# Nanobody variants against a mycobacterial nitroreductase

The target is a nitroreductase from Mycobacteriaceae. The site addressed by this nanobody (VHH) spans several strands, the end of a helix and adjoining loops. All structures and binding effects described here are computed rather than measured, and remain predictions however plausible they look.

Target sequence: MLTDTPLIRGVVRRFNKHALNPAMMHLAGRRHWYAAVMRHTGRRSGRHYATPVVADRVANGFIVPLPYGTDVDWLRNVQASGAAAVSVGGHTYDVVEPEIIDAATAGPQLSPRRRRVFQAFGIKRFVKLKMDRS

Starting nanobody: QVQLQESGGGLVQAGGSLRLSCAASGYTSGIVRTGWYRQAPGKEREFVAAISSSGVTEYADSVKGRFTISRDNAKNTVYLQMNSLKPEDTAVYYCAAVSLRNGIVDTYWGQGTQVTVSS

A model of the two together, with the target as the first chain:
């Protein structure tokens, strides 16, 4: 079954509010691209939100590309609390200590295929999230 | 649930120092970040400093080089050493702790402690 859900479409529209260039809008339209969910808490509201994201598992956590830059609400929420959860593959992982990293830092931690994909889409910034201790 | 108790506030002359303490009790094993915020009369609450469970620190630009955050894990207490205090540092200082458990993030706040810096 194709994954054309209202949640995915809703998140894509929020990303579009940040006035991204046409190339970045094209990336946002690829529904299979968002196979993970970032669970975060509103920095002012205290409400829990779920935002579809790309998340690549790495040795000590996850690397999440930032195709719309760093000024997006879910990332601001995660940075404000220093904590979040990533749901992927039927599992939910508690994560901490968000760190903004560039492509040169992210690339060696990614699989060669994933690195080439992110390079092809011109992704320049990522957030790394550390797995909370066991 | 987590309870936070601040202490160490008071009146101090400009150029002086104070050390604030934030003691945590209750379910403290889930705390992943503890920090300080402050609110002056008529202003919005602003971030001051924070420390993660692994020891990573963050500071607002306005306090870098003057304030130091640290943690004593044995006492479940976070400290804010405030040096070279200025009248602009006058505010109620609030401790905040972020708890993470099973994908749920909650923030707990202390009641605040007054810091007054006189000229």
């Amino acid at each position: 079954m194709l994954t054309d859900t209202p949640l995915i479409r809703g998140v894509v529209r929020r990303f579009n509010k940040h006035a991204l260039n046409p190339a970045m809008m094209h990336l946002a339209g690829r529904r299979h691209w968002y196979a993970a969910v970032m669970r975060h808490t509103g920095r002012r509201s205290g409400r829990h939100y779920a935002t579809p994201v790309v998340a690549d598992r790495v040795a000590n956590g996850f690397i999440v590309p930032l195709p719309y830059g760093t000024d997006v609400d879910w990332l601001r929420n995660v940075q404000a609390s220093g904590a979040a959860a990533v749901s992927v593959g039927g599992h939910t992982y508690d994560v901490v200590e968000p760190e903004i990293i560039d492509a040169a830092t992210a690339g060696p931690q990614l699989s060669p295929r994933r690195r080439r994909v992110f390079q092809a889409f011109g992704i320049k910034r990522f957030v790394k999230l550390k797995m909370d201790r066991s | 649930q987590v309870q936070l108790q601040e202490s160490g506030g008071g009146l101090v002359q400009a150029g002086g120092s104070l050390r604030l303490s934030c003691a945590a009790s209750g379910y403290t094993s889930g705390i992943v970040r503890t920090g300080w915020y402050r609110q002056a009369p008529g202003k919005e609450r602003e971030f001051v400093a924070a420390i993660s469970s692994s020891g990573v620190t963050e500071y607002a630009d306005s306090v870098k080089g003057r304030f130091t955050i640290s943690r004593d894990n044995a006492k479940n207490t976070v400290y804010l050493q405030m040096n070279s205090l200025k009248p602009e540092d006058t505010a109620v200082y609030y401790c905040a702790a972020v708890s993470l458990r099973n994908g749920i993030v909650d923030t707990y706040w202390g009641q605040g402690t007054q810091v007054t810096v006189s000229s």

Numbering runs sequentially along each chain, without an antibody scheme. In the starting model, CDR1 meets target A80 and V96, CDR2 gathers around target E97, and CDR3 lies across target T41, S81, A83, D94 and D132. Each trial makes one or more replacements in the incumbent, the best nanobody so far, and is judged against it.

## 1. S54W

Binder S54, in CDR2, hydrogen-bonds to target E97. With tryptophan there, the modelled interface deteriorates sharply, and the starting design stays. The variant has no reliable pose. Loss of the hydroxyl, crowding by the large indole, or both are probably responsible.

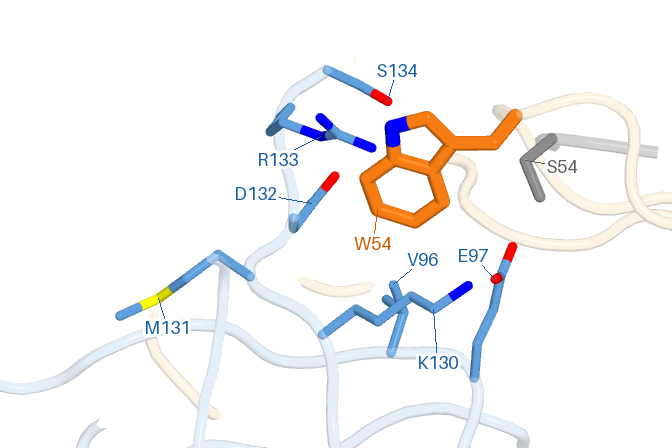
S54W near target V96, E97 and D132, with the old side chain gray, the new one orange and target residues blue. The close-ups each come from a single predicted structure, whose polar contacts are dashed; a bond that most other predictions lack is treated as absent in the text.

## 2. V98I+L100I+V105W

In CDR3, V98 rests against target S81 and L100 against target A83, D94 and D132. Binder V105 touches target T41 and A83, and its backbone hydrogen-bonds to T41. The predicted effect is negative, so the set is dropped.

The nanobody shifts: I98 now meets target T41, I100 only target D94, and W105 target T41, H48 and A84. Binder R33 and Y37 gain bonds to the backbone of target R43 and R44, respectively, but binder V32 trades target V96 for A83, and binder S52 loses target E97. The bulky tryptophan may drive the shift, although it is not tested alone.

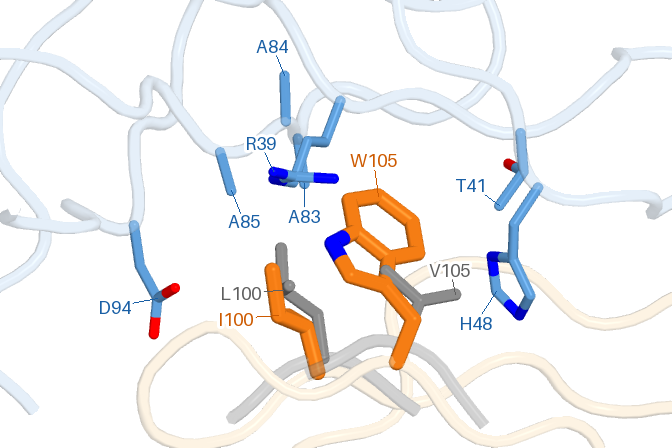
V105W and L100I near target T41, H48, A84 and D94, with the old binder superimposed on the new pose.

## 3. V98S

Binder V98 lies against target S81 but has no polar group on its side chain. Serine improves the modelled interface and joins the incumbent. It keeps the contact and adds a hydrogen bond to the backbone of target S81, while binder V105 gains contact with target A84. A small hydroxyl plausibly suits this helix end, at least in this sequence context.

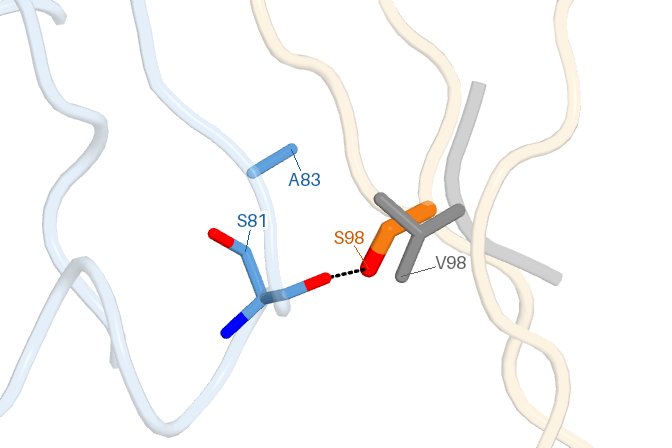
V98S beside target S81 and A83.

## 4. R101T+N102D+V105T

Binder R101 only grazes target D94, to which the backbone of binder N102 hydrogen-bonds. Binder V105 bonds through its backbone to target T41 and touches target T41, A83 and A84. Together the replacements have a strongly negative predicted effect, and none is kept. No dependable pose emerges. A polar threonine may sit poorly against the two alanines, but the three changes cannot be separated here.

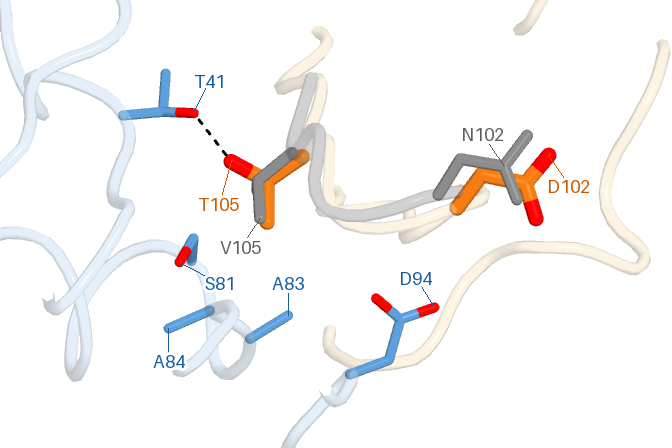
V105T and N102D with target T41, A83, A84 and D94.

## 5. L100Y

Binder L100 nestles against target A83 and D94 in the incumbent. Tyrosine makes the modelled interface deteriorate severely, so leucine stays. The variant cannot be placed with confidence, perhaps because a long, rigid ring does not fit where a branched aliphatic chain does.

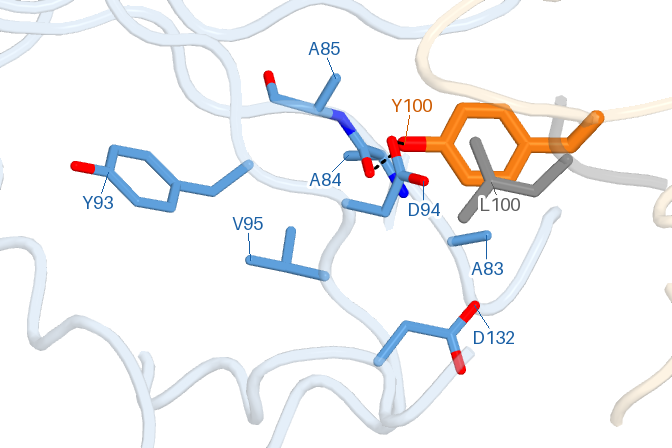
L100Y among target A83, D94 and D132.

## 6. G30S+S52T+N102D

Binder G30, in CDR1, has no stable contact. Binder S52 touches and hydrogen-bonds to target E97, and the backbone of binder N102 bonds to target D94. The predicted effect is positive, and all three replacements carry forward. T52 and D102 repeat their predecessors' interactions and S30 still has no lasting partner, so the contacts neither explain the gain nor single out its source.

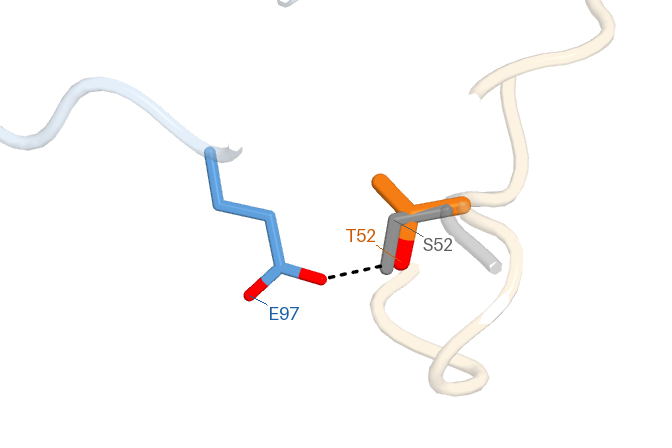
S52T beside target E97.

## 7. G103L

Binder G103 makes another backbone hydrogen bond from CDR3 to target D94. The modelled interface deteriorates greatly with leucine, which is discarded. No trustworthy pose remains. Glycine probably allows a loop shape or a close approach to the target strand that a large side chain prevents.

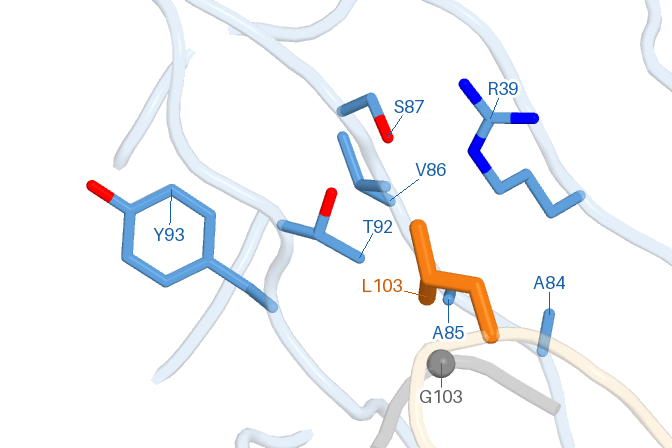
G103L near target A85, T92 and Y93, with the variant superimposed on the earlier pose.

## 8. S98V

Binder S98 touches target S81 and hydrogen-bonds to its backbone. Restoring the starting valine leaves the modelled interface about the same, and the incumbent keeps serine. V98 retains the contact without the bond. Serine's advantage in trial 3 therefore seems to depend on the surrounding sequence.

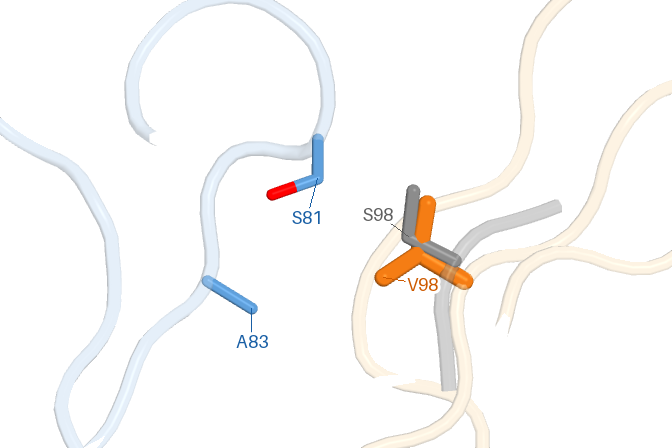
S98V next to target S81 and A83.

## 9. T107I

Binder T107, late in CDR3, has no consistent partner on the target. With isoleucine the modelled interface improves, and the variant becomes the incumbent. I107 settles against target T41 and S81. Its longer, nonpolar side chain likely buries surface that threonine leaves open, extending the patch covered by binder S98 and V105.

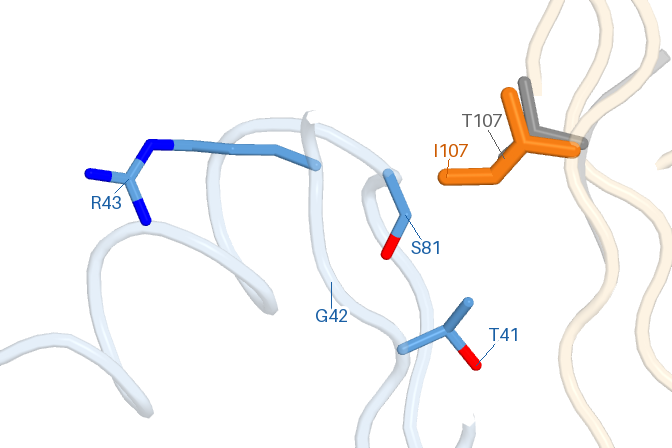
T107I with target T41, G42, R43 and S81.

## 10. R33Y

Binder R33, in CDR1, hydrogen-bonds to the backbone of target A80. The predicted effect of tyrosine is strongly negative, and arginine is retained. The variant lacks a credible pose. Helix ends often expose backbone carbonyls, and arginine's flexible donor may reach this one in a way that a stiff phenol cannot.

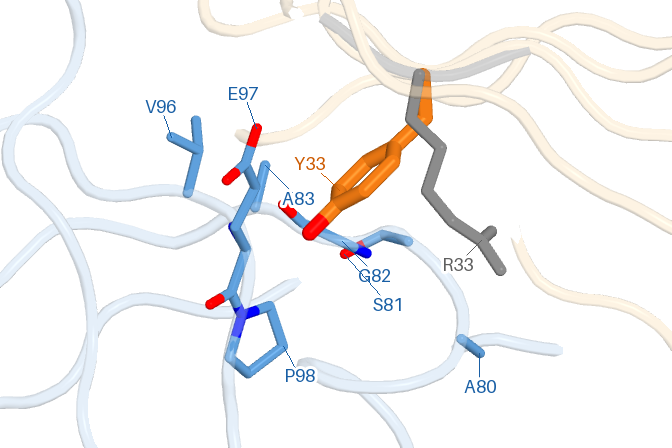
R33Y near target A80, S81 and G82, with the variant overlaid on the earlier pose.

## 11. T52S

Binder T52 both touches and hydrogen-bonds to target E97. Returning to serine has an essentially neutral predicted effect, so T52 stays. Both interactions survive, suggesting that the shared hydroxyl matters more than threonine's methyl group. The gain in trial 6 may thus owe more to the other two replacements.

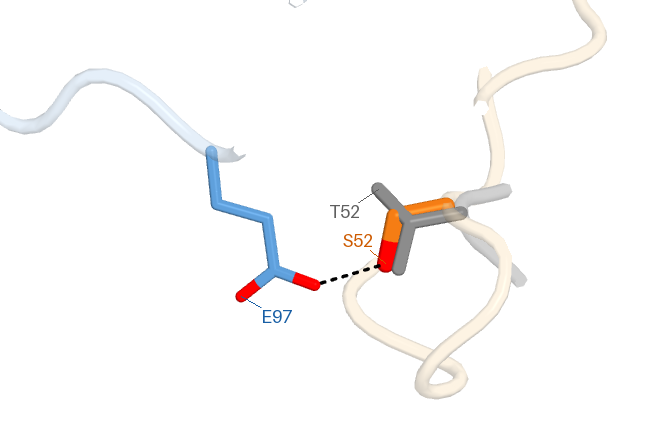
T52S next to target E97.

## 12. V56S

Binder V56, in CDR2, only brushes target E97 in the incumbent. The modelled interface hardly changes with serine, and valine remains. S56 is just as marginal a contact, which probably explains why polarity matters little here.

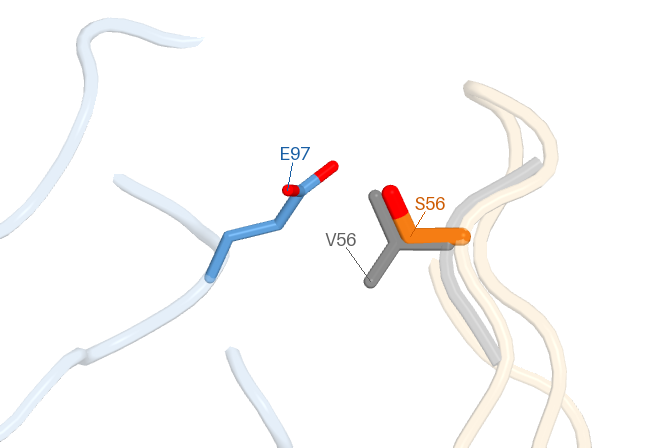
V56S near target E97.

## 13. L100Y

The replacement from trial 5 recurs in the current incumbent, where binder L100 contacts target A83, D94 and D132. Again the predicted effect is strongly negative, and leucine is kept. With no reliable pose in either background, the difficulty seems to lie in tyrosine's local fit.

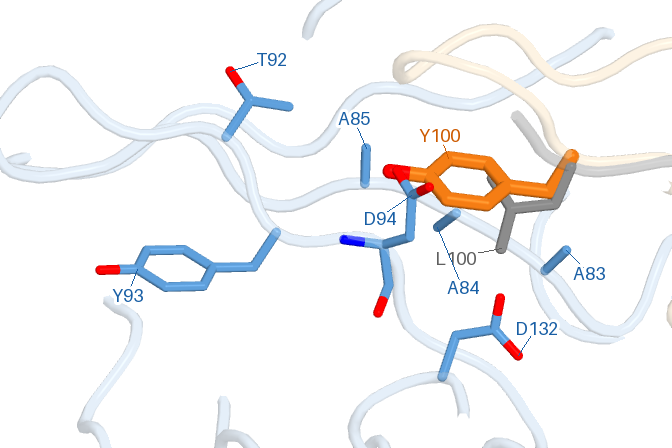
L100Y near target A83, D94 and D132, with the variant superimposed on the earlier pose.

## 14. T52K+S98H+G103W

Binder T52 hydrogen-bonds to target E97, binder S98 to the backbone of target S81, and the backbone of binder G103 to target D94. The modelled interface deteriorates drastically, leaving the incumbent in place. No convincing pose is found. All three small residues become larger. Trial 7 suggests that losing glycine could suffice, but the individual effects are unknown.

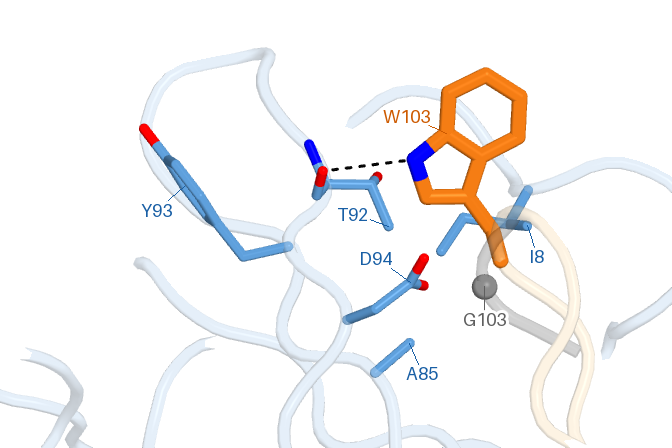
G103W near target A85, T92, Y93 and D94.

## 15. I31L

Binder I31, in CDR1, makes no persistent contact with the target. Leucine has no appreciable predicted effect and is not adopted. It also stays out of the interface, as might be expected when one isomer replaces another away from the contacts.

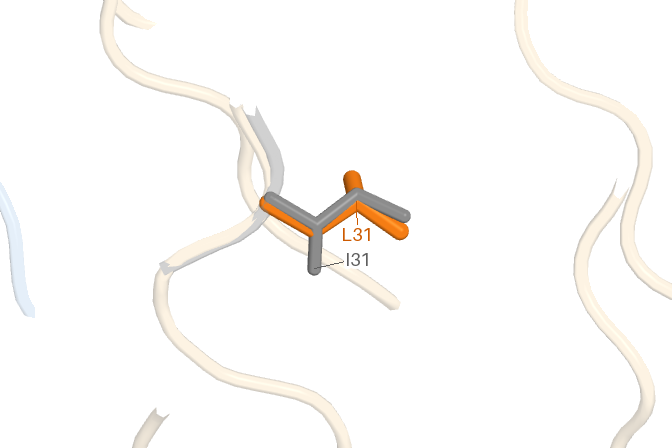
I31L, with no target residue close enough to be drawn.

## 16. D102V

Binder D102 hydrogen-bonds to target D94 through its backbone. For valine the predicted effect is negative, so aspartate stays. The bond persists, and the contacts do not account for the loss. Aspartate and asparagine both suit tight turns, whereas a β-branched valine may strain this loop.

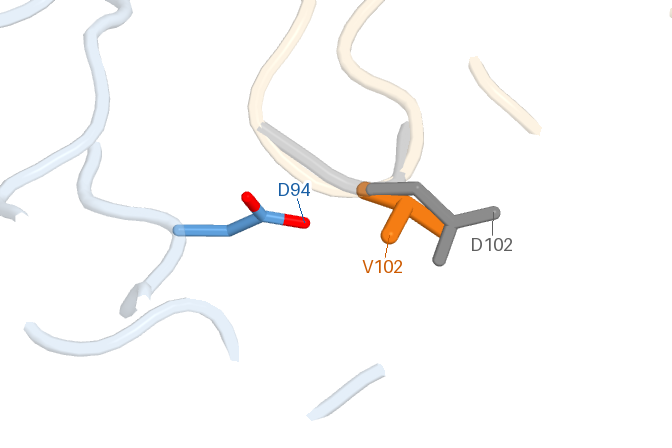
D102V beside target D94.

## 17. R33E

This replacement reverses the charge of binder R33, the partner of the target A80 backbone. A steep deterioration of the modelled interface follows, and R33 remains. The variant has no dependable placement. Glutamate cannot donate a hydrogen bond to a carbonyl, and together with trial 10 this points to a need for arginine's reach and donor groups.

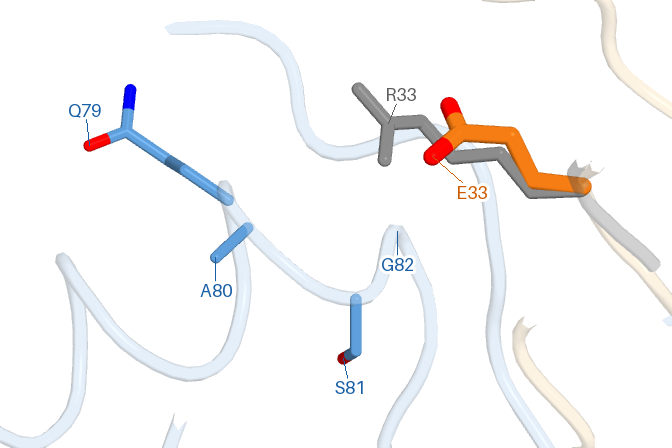
R33E near target Q79, A80 and S81, with the variant overlaid on the earlier pose.

## 18. L100I

Binder L100 sits against target A83, D94 and D132. Isoleucine leaves the modelled interface roughly level, and the incumbent stands. I100 touches target A83, A84 and D94. Elsewhere, binder E44 gains a salt bridge to target R44, while binder D106 loses its hydrogen bond to target H48. An aliphatic residue of leucine's size apparently fits where tyrosine does not.

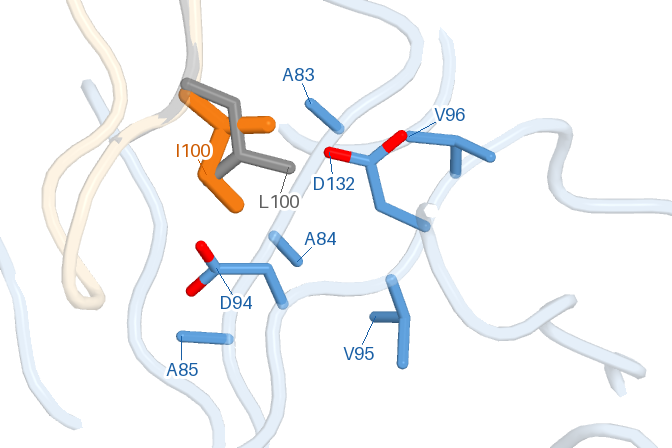
L100I among target A83, A84, D94 and D132.

## What the target wants from a binder

The highest-ranked variant is that of trial 9, which carries G30S+S52T+V98S+N102D+T107I. Its interface is predicted with confidence and improves greatly on the start.

Final nanobody: QVQLQESGGGLVQAGGSLRLSCAASGYTSSIVRTGWYRQAPGKEREFVAAITSSGVTEYADSVKGRFTISRDNAKNTVYLQMNSLKPEDTAVYYCAASSLRDGIVDIYWGQGTQVTVSS

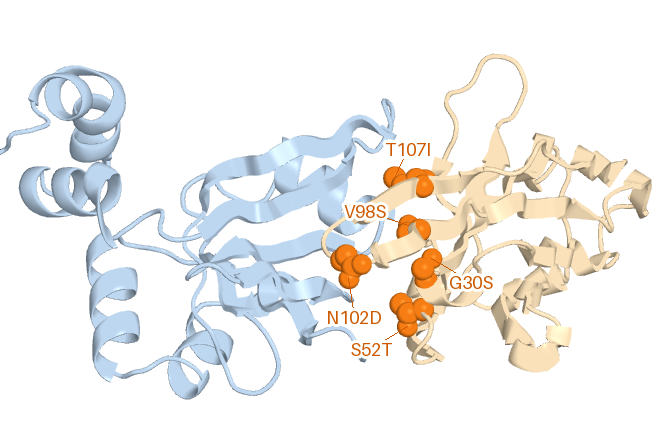
The final complex, with the target pale blue, the binder pale orange and side chains that differ from the start as orange spheres.

The predictions favor a CDR3 that combines backbone hydrogen bonds with medium-sized aliphatic side chains. Binder D102 and G103 present their backbone to target D94, which seems to call for turn-friendly residues. Leucine or isoleucine at binder position 100 covers target A83 and D94, while binder V105 and I107 together cover target T41, S81, A83 and A84. The backbone of binder V105 also bonds to target T41 and H48, and binder D106 to H48. Binder position 98 suits serine, though valine can match it in some contexts.

Outside CDR3, the models favor arginine at binder position 33 for the backbone of target A80, and small hydroxyl residues at binder positions 52 and 54 for target E97. Binder positions 31 and 56 tolerate the replacements tried.

The predictions argue against tryptophan at binder position 54, tyrosine at 100, valine at 102, bulk at 103, and tyrosine or glutamate at 33.